A surface that mixes greasy and charged side chains asks a binder to cover the first kind without stranding the second. That is the problem at this site on TcrX, a putative transcriptional regulator from Calidithermus, where helical leucines sit among glutamates, arginines and small polar residues. Our binder is a nanobody, numbered sequentially rather than by an antibody scheme. All structures and effects here come from a prediction model, and real binding may differ.

Target: MARVLIIEDGLMIQGYLRRVLRVAGFQVESVLSGEEGLKAVREYRPEVVILDYWLPGANGLTVLSQLKLERPGLPVILLTANDDPEVRREALALGADRFEVKPIDPQRLLDVVQGVLGTASG

Starting nanobody: QVQLVESGGGLVQAGGSLRLSCAASGRTESIISTGWFRQAPGKEREFVAVVLIKSGGTDYAHSVKGRFTISRDNAKNTVYLQMNSLKPEDTAVYYCAVMVFMRGFEVEAYWGQGTQVTVSS

Computed backbone of the complex, before any changes:
Amino acid sequence: MARVLIIEDGLMIQGYLRRVLRVAGFQVESVLSGEEGLKAVREYRPEVVILDYWLPGANGLTVLSQLKLERPGLPVILLTANDDPEVRREALALGADRFEVKPIDPQRLLDVVQGVLGTASG
Amino acid sequence: QVQLVESGGGLVQAGGSLRLSCAASGRTESIISTGWFRQAPGKEREFVAVVLIKSGGTDYAHSVKGRFTISRDNAKNTVYLQMNSLKPEDTAVYYCAVMVFMRGFEVEAYWGQGTQVTVSS
């Protein structure tokens, strides 16, 4: 099953995401910052990234850009607490593969992750 | 397609300053972000700084925050990295990279060939 990287500083949501995905059979690694995320992309070589919009010291759009500069084809799911149309528009323009709103239920999370992996593997 | 030329590297004493330039040519209107990365001998390439072209949002690696500043000159299609208070551990080849929006909601990255920065103690 595919490798998932979670970039999320909230420990509760990170634990929830990790649990749902691992129960479904994914390999999952998680980090607390964009800087750790870029390092993990190189070392763990994930097939999809779940990225929080709000991270300490940076917003998720700058982290998204960093990830896509390193690996333009790497699927990135941006997950945010707010459904701001302008943030959504900019995220998609920066190459986000999905924009999803918290809270996200387990089935929706799995559908989104499997969806981007099917498109990327195509 | 986009071509990038870095310049401004060189040898400088610790505590000194350098300004790197990344001049873009070609389909520059499709550029949506520009970043600087660096690679020291025997180490993996690491992120240094990024600027989002539309919003102007910026971010920096923790190791350079407060010392380095990324900026743009729209008239020249050039992005700069102002590096102040340089330390020997900043010694590396510095690369600029741009992210370009492609048809079909895809993005592509283009990289320069790099410019050497050497900081002596």
């Amino acid at each position: 099953m595919a490798r998932v990287l979670i970039i999320e500083d909230g420990l509760m949501i990170q634990g929830y995401l990790r649990r749902v995905l691992r129960v479904a059979g994914f390999q999952v690694e998680s980090v607390l910052s964009g800087e750790e995320g870029l390092k993990a992309v190189r070392e763990y070589r994930p097939e999809v990234v779940i990225l929080d919009y709000w991270l300490p010291g940076a917003n998720g759009l700058t982290v998204l850009s960093q990830l896509k500069l390193e690996r333009p084809g790497l699927p990135v799911i941006l997950l945010t607490a707010n459904d701001d149309p302008e943030v959504r528009r900019e995220a998609l323009a920066l190459g986000a593969d999905r924009f999803e709103v918290k809270p996200i239920d387990p089935q929706r999370l799995l559908d989104v992750v499997q969806g981007v992996l099917g498109t990327a593997s195509g | 397609q986009v071509q990038l030329v870095e310049s401004g590297g060189g040898l400088v004493q610790a505590g000194g300053s350098l300004r790197l330039s990344c001049a873009a040519s070609g389909r520059t209107e499709s550029i949506i972000s520009t970043g600087w990365f660096r690679q020291a001998p025997g180490k993996e390439r690491e992120f240094v700084a990024v600027v989002l072209i539309k919003s102007g949002g910026t971010d920096y690696a923790h190791s350079v925050k407060g010392r380095f500043t990324i900026s743009r000159d729209n008239a020249k299609n050039t992005v700069y990295l102002q590096m102040n208070s340089l330390k020997p551990e900043d010694t590396a080849v510095y690369y600029c990279a741009v992210m370009v929006f492609m048809r079909g909601f895809e993005v592509e990255a283009y990289w320069g060939q790099g410019t050497q920065v050497t900081v002596s103690s």

At the start, the nanobody's CDR2 loop lies against the target's Leu61, Thr62 and Glu90, while CDR3 covers Lys68, Leu69 and Ala93. All three CDRs reach the target's Leu94, and framework residues extend the interface.

## Trial 1: Positions 55 and 98

Changing Ser55 to Tyr and Val98 to Tyr makes the modelled interaction much weaker. Ser55 had hydrogen-bonded to the target's Glu90, and Val98 had only grazed its Leu69. The model now cannot place the nanobody reliably, perhaps because one or both rings are too bulky.

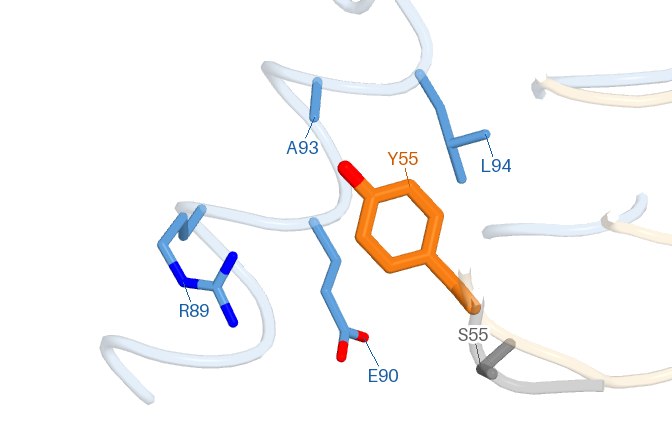
Ser55 to Tyr near the target's Arg89, Glu90, Ala93 and Leu94, with the old side chain gray, the new one orange and target residues blue. Throughout, dashed lines are the polar contacts of just the one model drawn; the text follows the consensus of the predictions, so the two can differ.

## Trial 2: Position 32

Ile32 to Thr, in CDR1, outperforms the starting design in silico. Isoleucine rested on the target's Leu94, whereas threonine sits against Ala93 and hydrogen-bonds to its backbone. It keeps a branched shape while adding a hydroxyl, which probably explains the gain. Elsewhere, the nanobody's Lys54 forms a salt bridge with the target's Glu86, while its Arg45 loses one with Glu70. This becomes the running best.

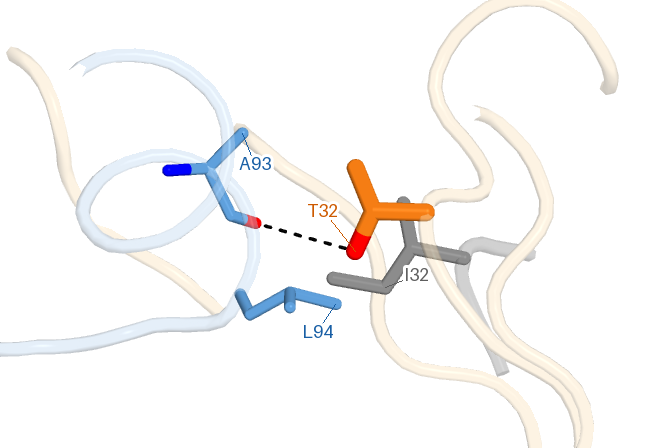
Ile32 to Thr beside the target's Ala93 and Leu94.

## Trial 3: Position 108

Glu108 to Asp, in CDR3, is predicted to be harmless but no help. Glutamate had no lasting target contact, and the shorter aspartate merely brushes the target's Pro72. Glu108 stays.

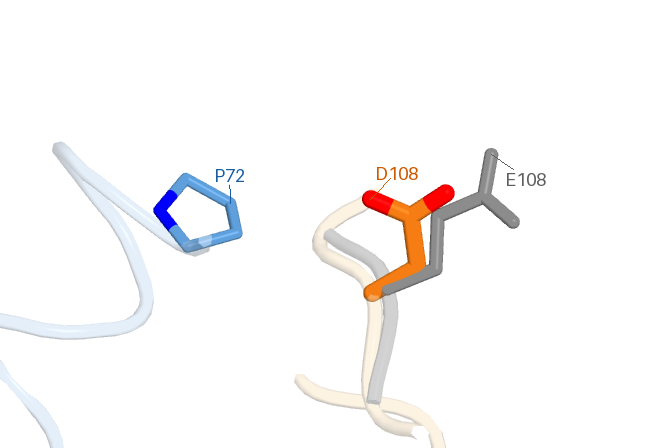
Glu108 to Asp near the target's Pro72.

## Trial 4: Position 33

With Ser33 to Ala, the modelled interaction is about the same. The hydrogen bond to the target's Ser65 disappears, leaving faint contact with Ser65 and Leu94. Either that bond is worth little, or new packing by the nanobody's Met99 and Val107 offsets its loss. Ser33 is retained.

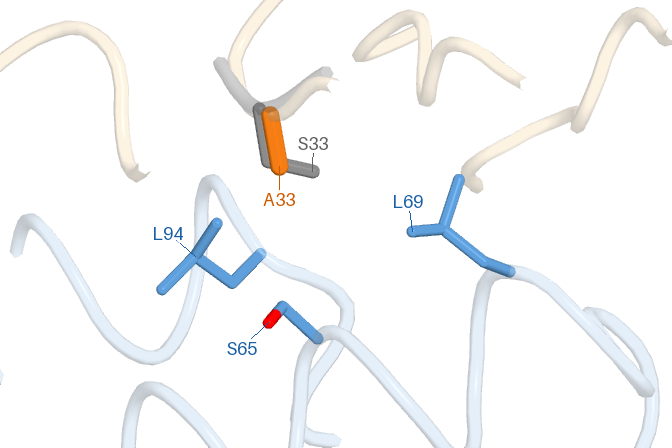
Ser33 to Ala with the target's Ser65, Leu69 and Leu94.

## Trial 5: Position 54

Lys54 to Met, in CDR2, strengthens the modelled interaction. Lysine had a salt bridge to the target's Glu86, but also sat near the positive Arg89. Methionine packs against Arg89 and Glu90, and its backbone hydrogen-bonds to Glu90. Removing the repulsion and covering the carbon stems of these side chains seems to outweigh the lost bridge. Met54 joins Thr32 in the running best.

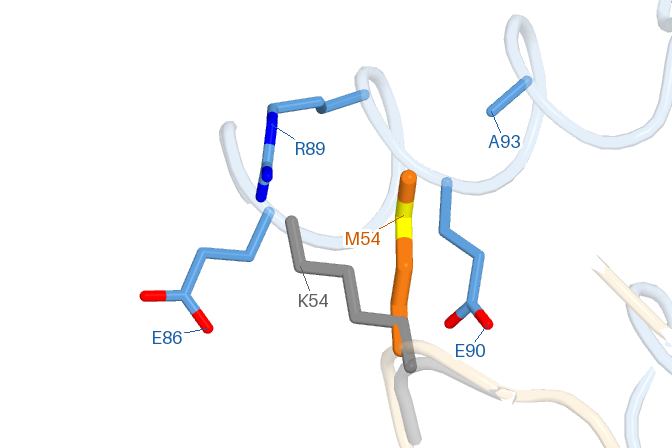
Lys54 to Met among the target's Glu86, Arg89, Glu90 and Ala93.

## Trial 6: Positions 52 and 59

Together, Leu52 to Thr and Asp59 to Arg underperform badly in silico. Leu52 had nestled among the target's Leu61, Thr62, Glu90 and Leu94, while Asp59 hydrogen-bonded to Thr62 and Gln66. No dependable binding mode remains. Lost hydrophobic contact or the long, oppositely charged arginine could be responsible, and neither is kept.

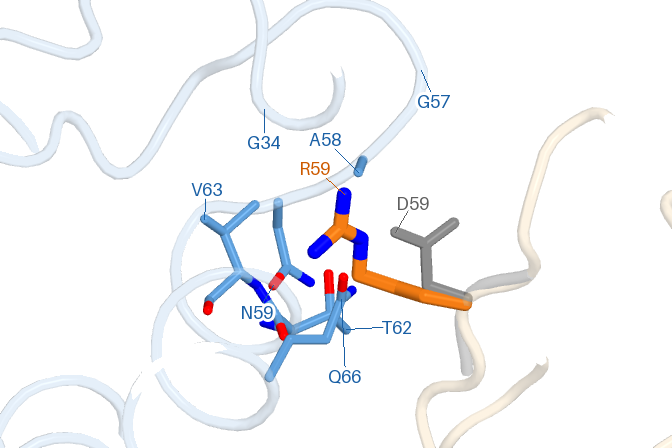
Asp59 to Arg, overlaid on the earlier design's pose, near the target's Asn59, Thr62 and Gln66.

## Trial 7: Positions 52 and 98

Leu52 to Lys with Val98 to Thr is predicted to be very harmful. The model finds no convincing arrangement of the two proteins. Putting a charge between the target's Leu61 and Leu94 is a plausible cause, though Val98, which scarcely reached the target, may matter to the nanobody's own fold.

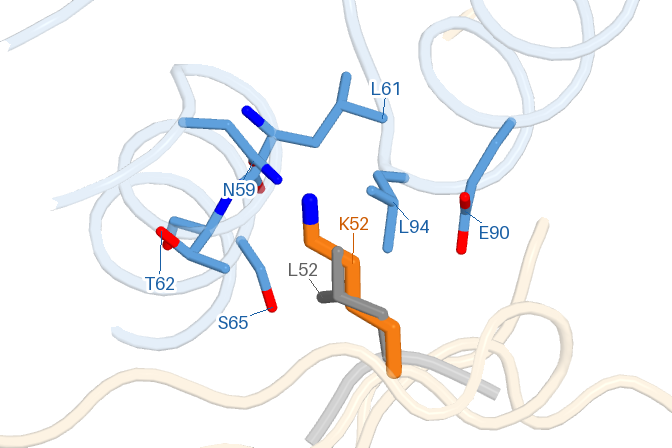
Leu52 to Lys, overlaid on the earlier design's pose, with the target's Leu61, Thr62, Glu90 and Leu94.

## Trial 8: Positions 52 and 101

After Leu52 to Gly and Phe101 to Leu, the modelled interaction weakens sharply. Glycine removes the side chain that covered the target's Leu61 and Leu94, and leucine replaces a ring that lay on its Leu92 and Ala93. The docking becomes uncertain, and the two losses cannot be separated.

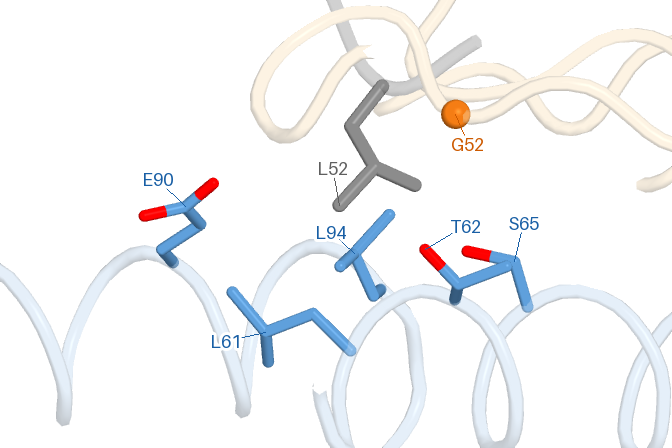
Leu52 to Gly with the target's Leu61, Thr62, Glu90 and Leu94.

## Trial 9: Position 52

Leu52 to Val underperforms the running best in silico. Valine still packs against the target's Thr62 and Leu94, but no longer against Leu61 or Glu90. Because this mutation comes alone and remains hydrophobic, it suggests that leucine's extra reach matters. Leu52 stays.

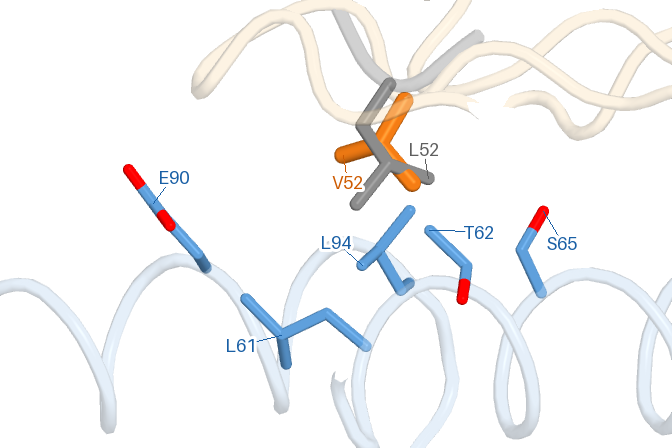
Leu52 to Val facing the target's Leu61, Thr62, Glu90 and Leu94.

## Trial 10: Positions 33 and 101

Ser33 to Gln plus Phe101 to Trp gives a far weaker modelled interaction. Glutamine preserves the hydrogen bond to the target's Ser65 and adds packing with Leu69 and Leu94. Tryptophan, however, hardly meets the target's Leu92 and Ala93, where phenylalanine had packed, and the nanobody's Met54 loses its backbone hydrogen bond. The extra bulk at either position may disturb the fit, so both are dropped.

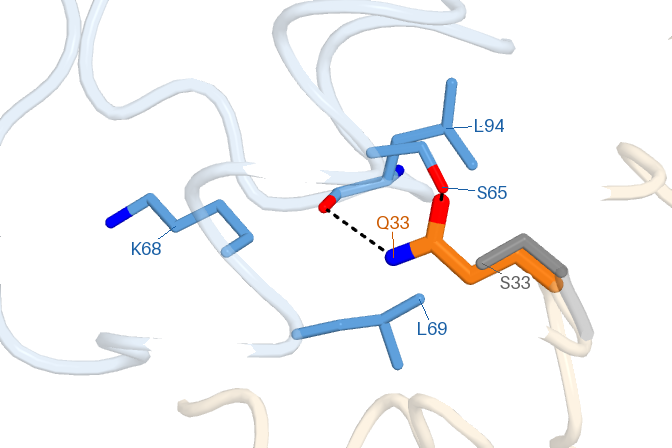
Ser33 to Gln with the target's Ser65, Lys68, Leu69 and Leu94.

## Trial 11: Position 107

Val107 to Ile, in CDR3, performs much like the running best in silico. Isoleucine keeps the contact with the target's Gly95 and also reaches Lys68. The added contact brings no clear benefit, and Val107 remains.

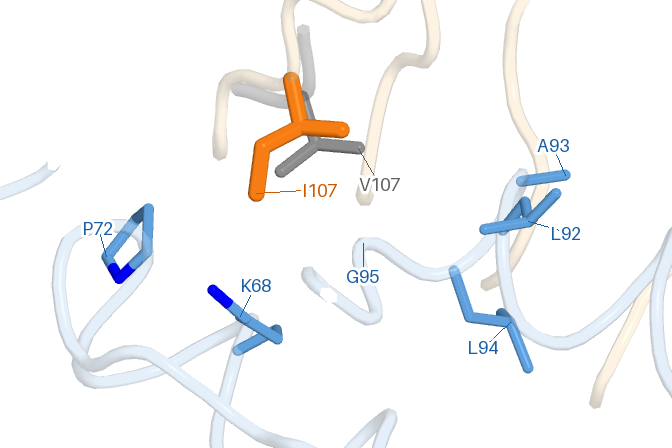
Val107 to Ile near the target's Lys68, Pro72 and Gly95.

## Trial 12: Position 58

Thr58 to Arg is predicted to be neutral. Both residues only skim the target's Thr62, so the new charge apparently finds no partner. It is not carried forward.

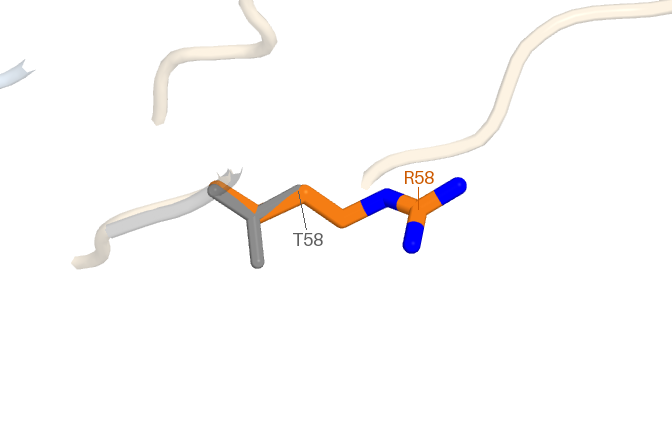
Thr58 to Arg, with no target residue close enough to be drawn.

## Trial 13: Positions 52 and 59

The pairing of Leu52 to Gln and Asp59 to Asn falls far below the running best in silico. The nanobody has no reliable placement. Asparagine could in principle still hydrogen-bond to the target's Thr62 and Gln66, so a polar amide in leucine's greasy seat is the likelier problem, though the lost charge may contribute.

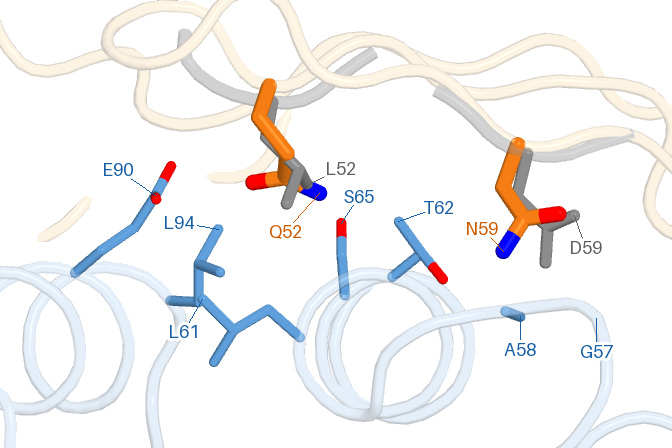
Leu52 to Gln and Asp59 to Asn, overlaid on the earlier design's pose, near the target's Leu61, Thr62, Glu90 and Leu94.

## Trial 14: Positions 33 and 101

Ser33 to Asp and Phe101 to Leu are predicted to be strongly harmful in combination. The model again fails to settle on a complex. Serine's bond to the target's Ser65 lay near Leu69 and Leu94, an awkward place for a charge, but losing the ring against Leu92 and Ala93 could also explain the result.

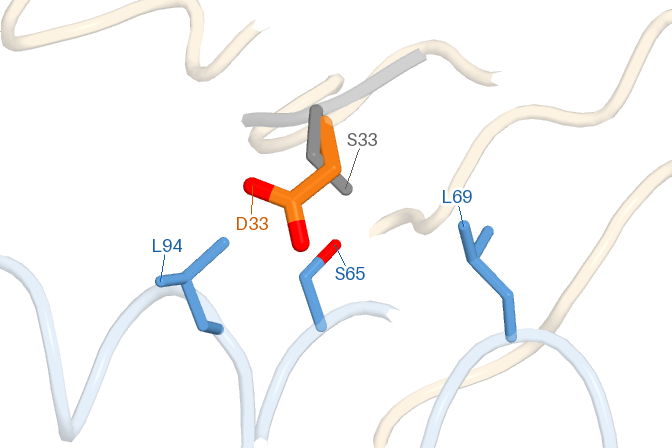
Ser33 to Asp, overlaid on the earlier design's pose, with the target's Ser65, Leu69 and Leu94.

## Trial 15: Positions 57 and 99

With Gly57 to Ile and Met99 to Leu, the modelled interaction gets stronger. Glycine was barely in touch with the target's Thr62, whereas isoleucine packs against its Asn59. Leu99 keeps methionine's contacts with the target's Lys68 and Leu69 and adds Leu94. The nanobody's Glu44 also forms a salt bridge with the target's Arg42. Better packing at either position could account for the gain, and both mutations enter the running best.

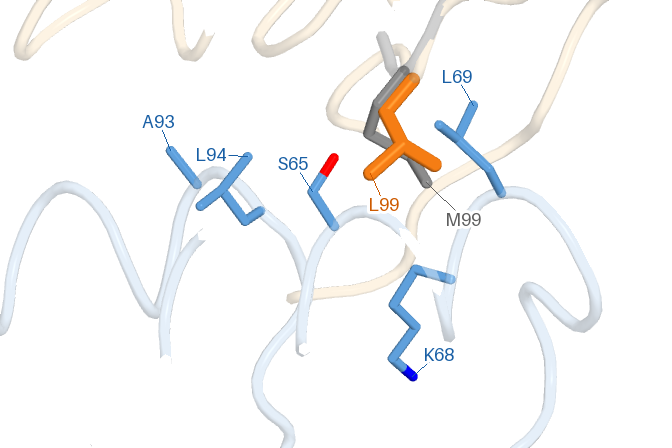
Met99 to Leu among the target's Lys68, Leu69 and Leu94.

## Trial 16: Position 105

Phe105 to Gly leaves the modelled interaction essentially unchanged. The ring only brushed the target's Gly95, and glycine is similarly marginal near Leu92 and Gly95. This large side chain seems to contribute little, but removing it gains nothing, so it stays.

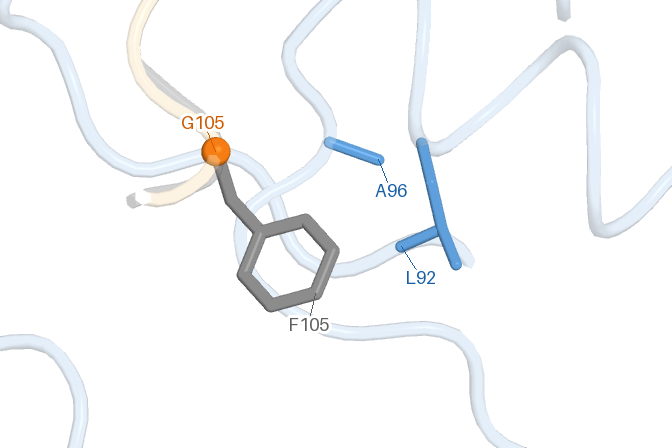
Phe105 to Gly near the target's Leu92 and Ala96.

## Trial 17: Position 97

For Ala97 to Gly, the predicted effect is negligible. Either residue makes only glancing contact with the target's Leu69, and Ala97 is retained.

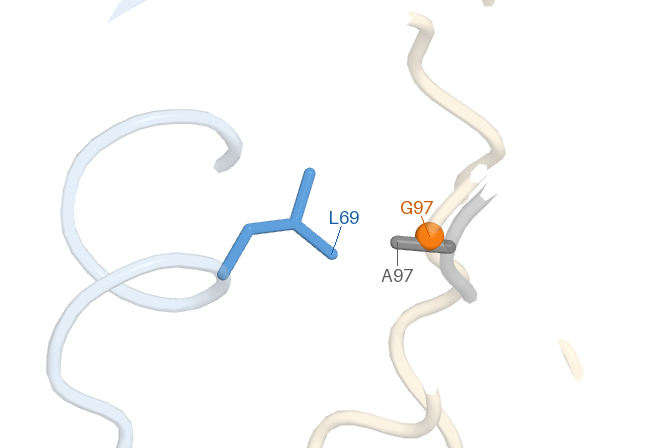
Ala97 to Gly near the target's Leu69.

## What the target wants

The overall best is the design from trial 15, carrying Thr32, Met54, Ile57 and Leu99. It far outperforms the starting nanobody in silico, and its interface is predicted with confidence.

Final nanobody: QVQLVESGGGLVQAGGSLRLSCAASGRTESITSTGWFRQAPGKEREFVAVVLIMSGITDYAHSVKGRFTISRDNAKNTVYLQMNSLKPEDTAVYYCAVLVFMRGFEVEAYWGQGTQVTVSS

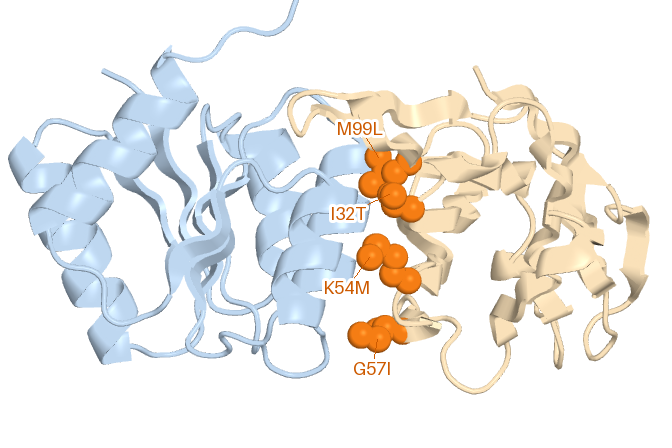
The whole final complex, with the target pale blue, the nanobody pale orange and side chains that differ from the start as orange spheres.

The predictions favor a close hydrophobic fit around the target's Leu61, Leu69 and Leu94. Leucine at nanobody position 52 has the clearest support: valine does worse, and every paired mutation involving it does far worse. Leu99 and Ile57 are favored as a pair. Phe101, against the target's Ala93, is worth preserving, although it was never changed alone. The framework's Phe37 and Phe47 cover the target's Leu69 and Gln66, but went untested.

Around that core, the model prefers threonine at nanobody position 32 to bond with the target's Ala93 backbone, and neutral methionine at 54 beside the target's Arg89. Serine or alanine suits position 33, while Ser55 and Asp59 supply hydrogen bonds to the target's Glu90 and Thr62. Positions 58, 97, 105, 107 and 108 tolerate the changes tried without benefiting. The predictions argue against shortening Leu52 or placing a positive charge at 54 and, less certainly, against polar residues at 52 and bulk or charge at 33.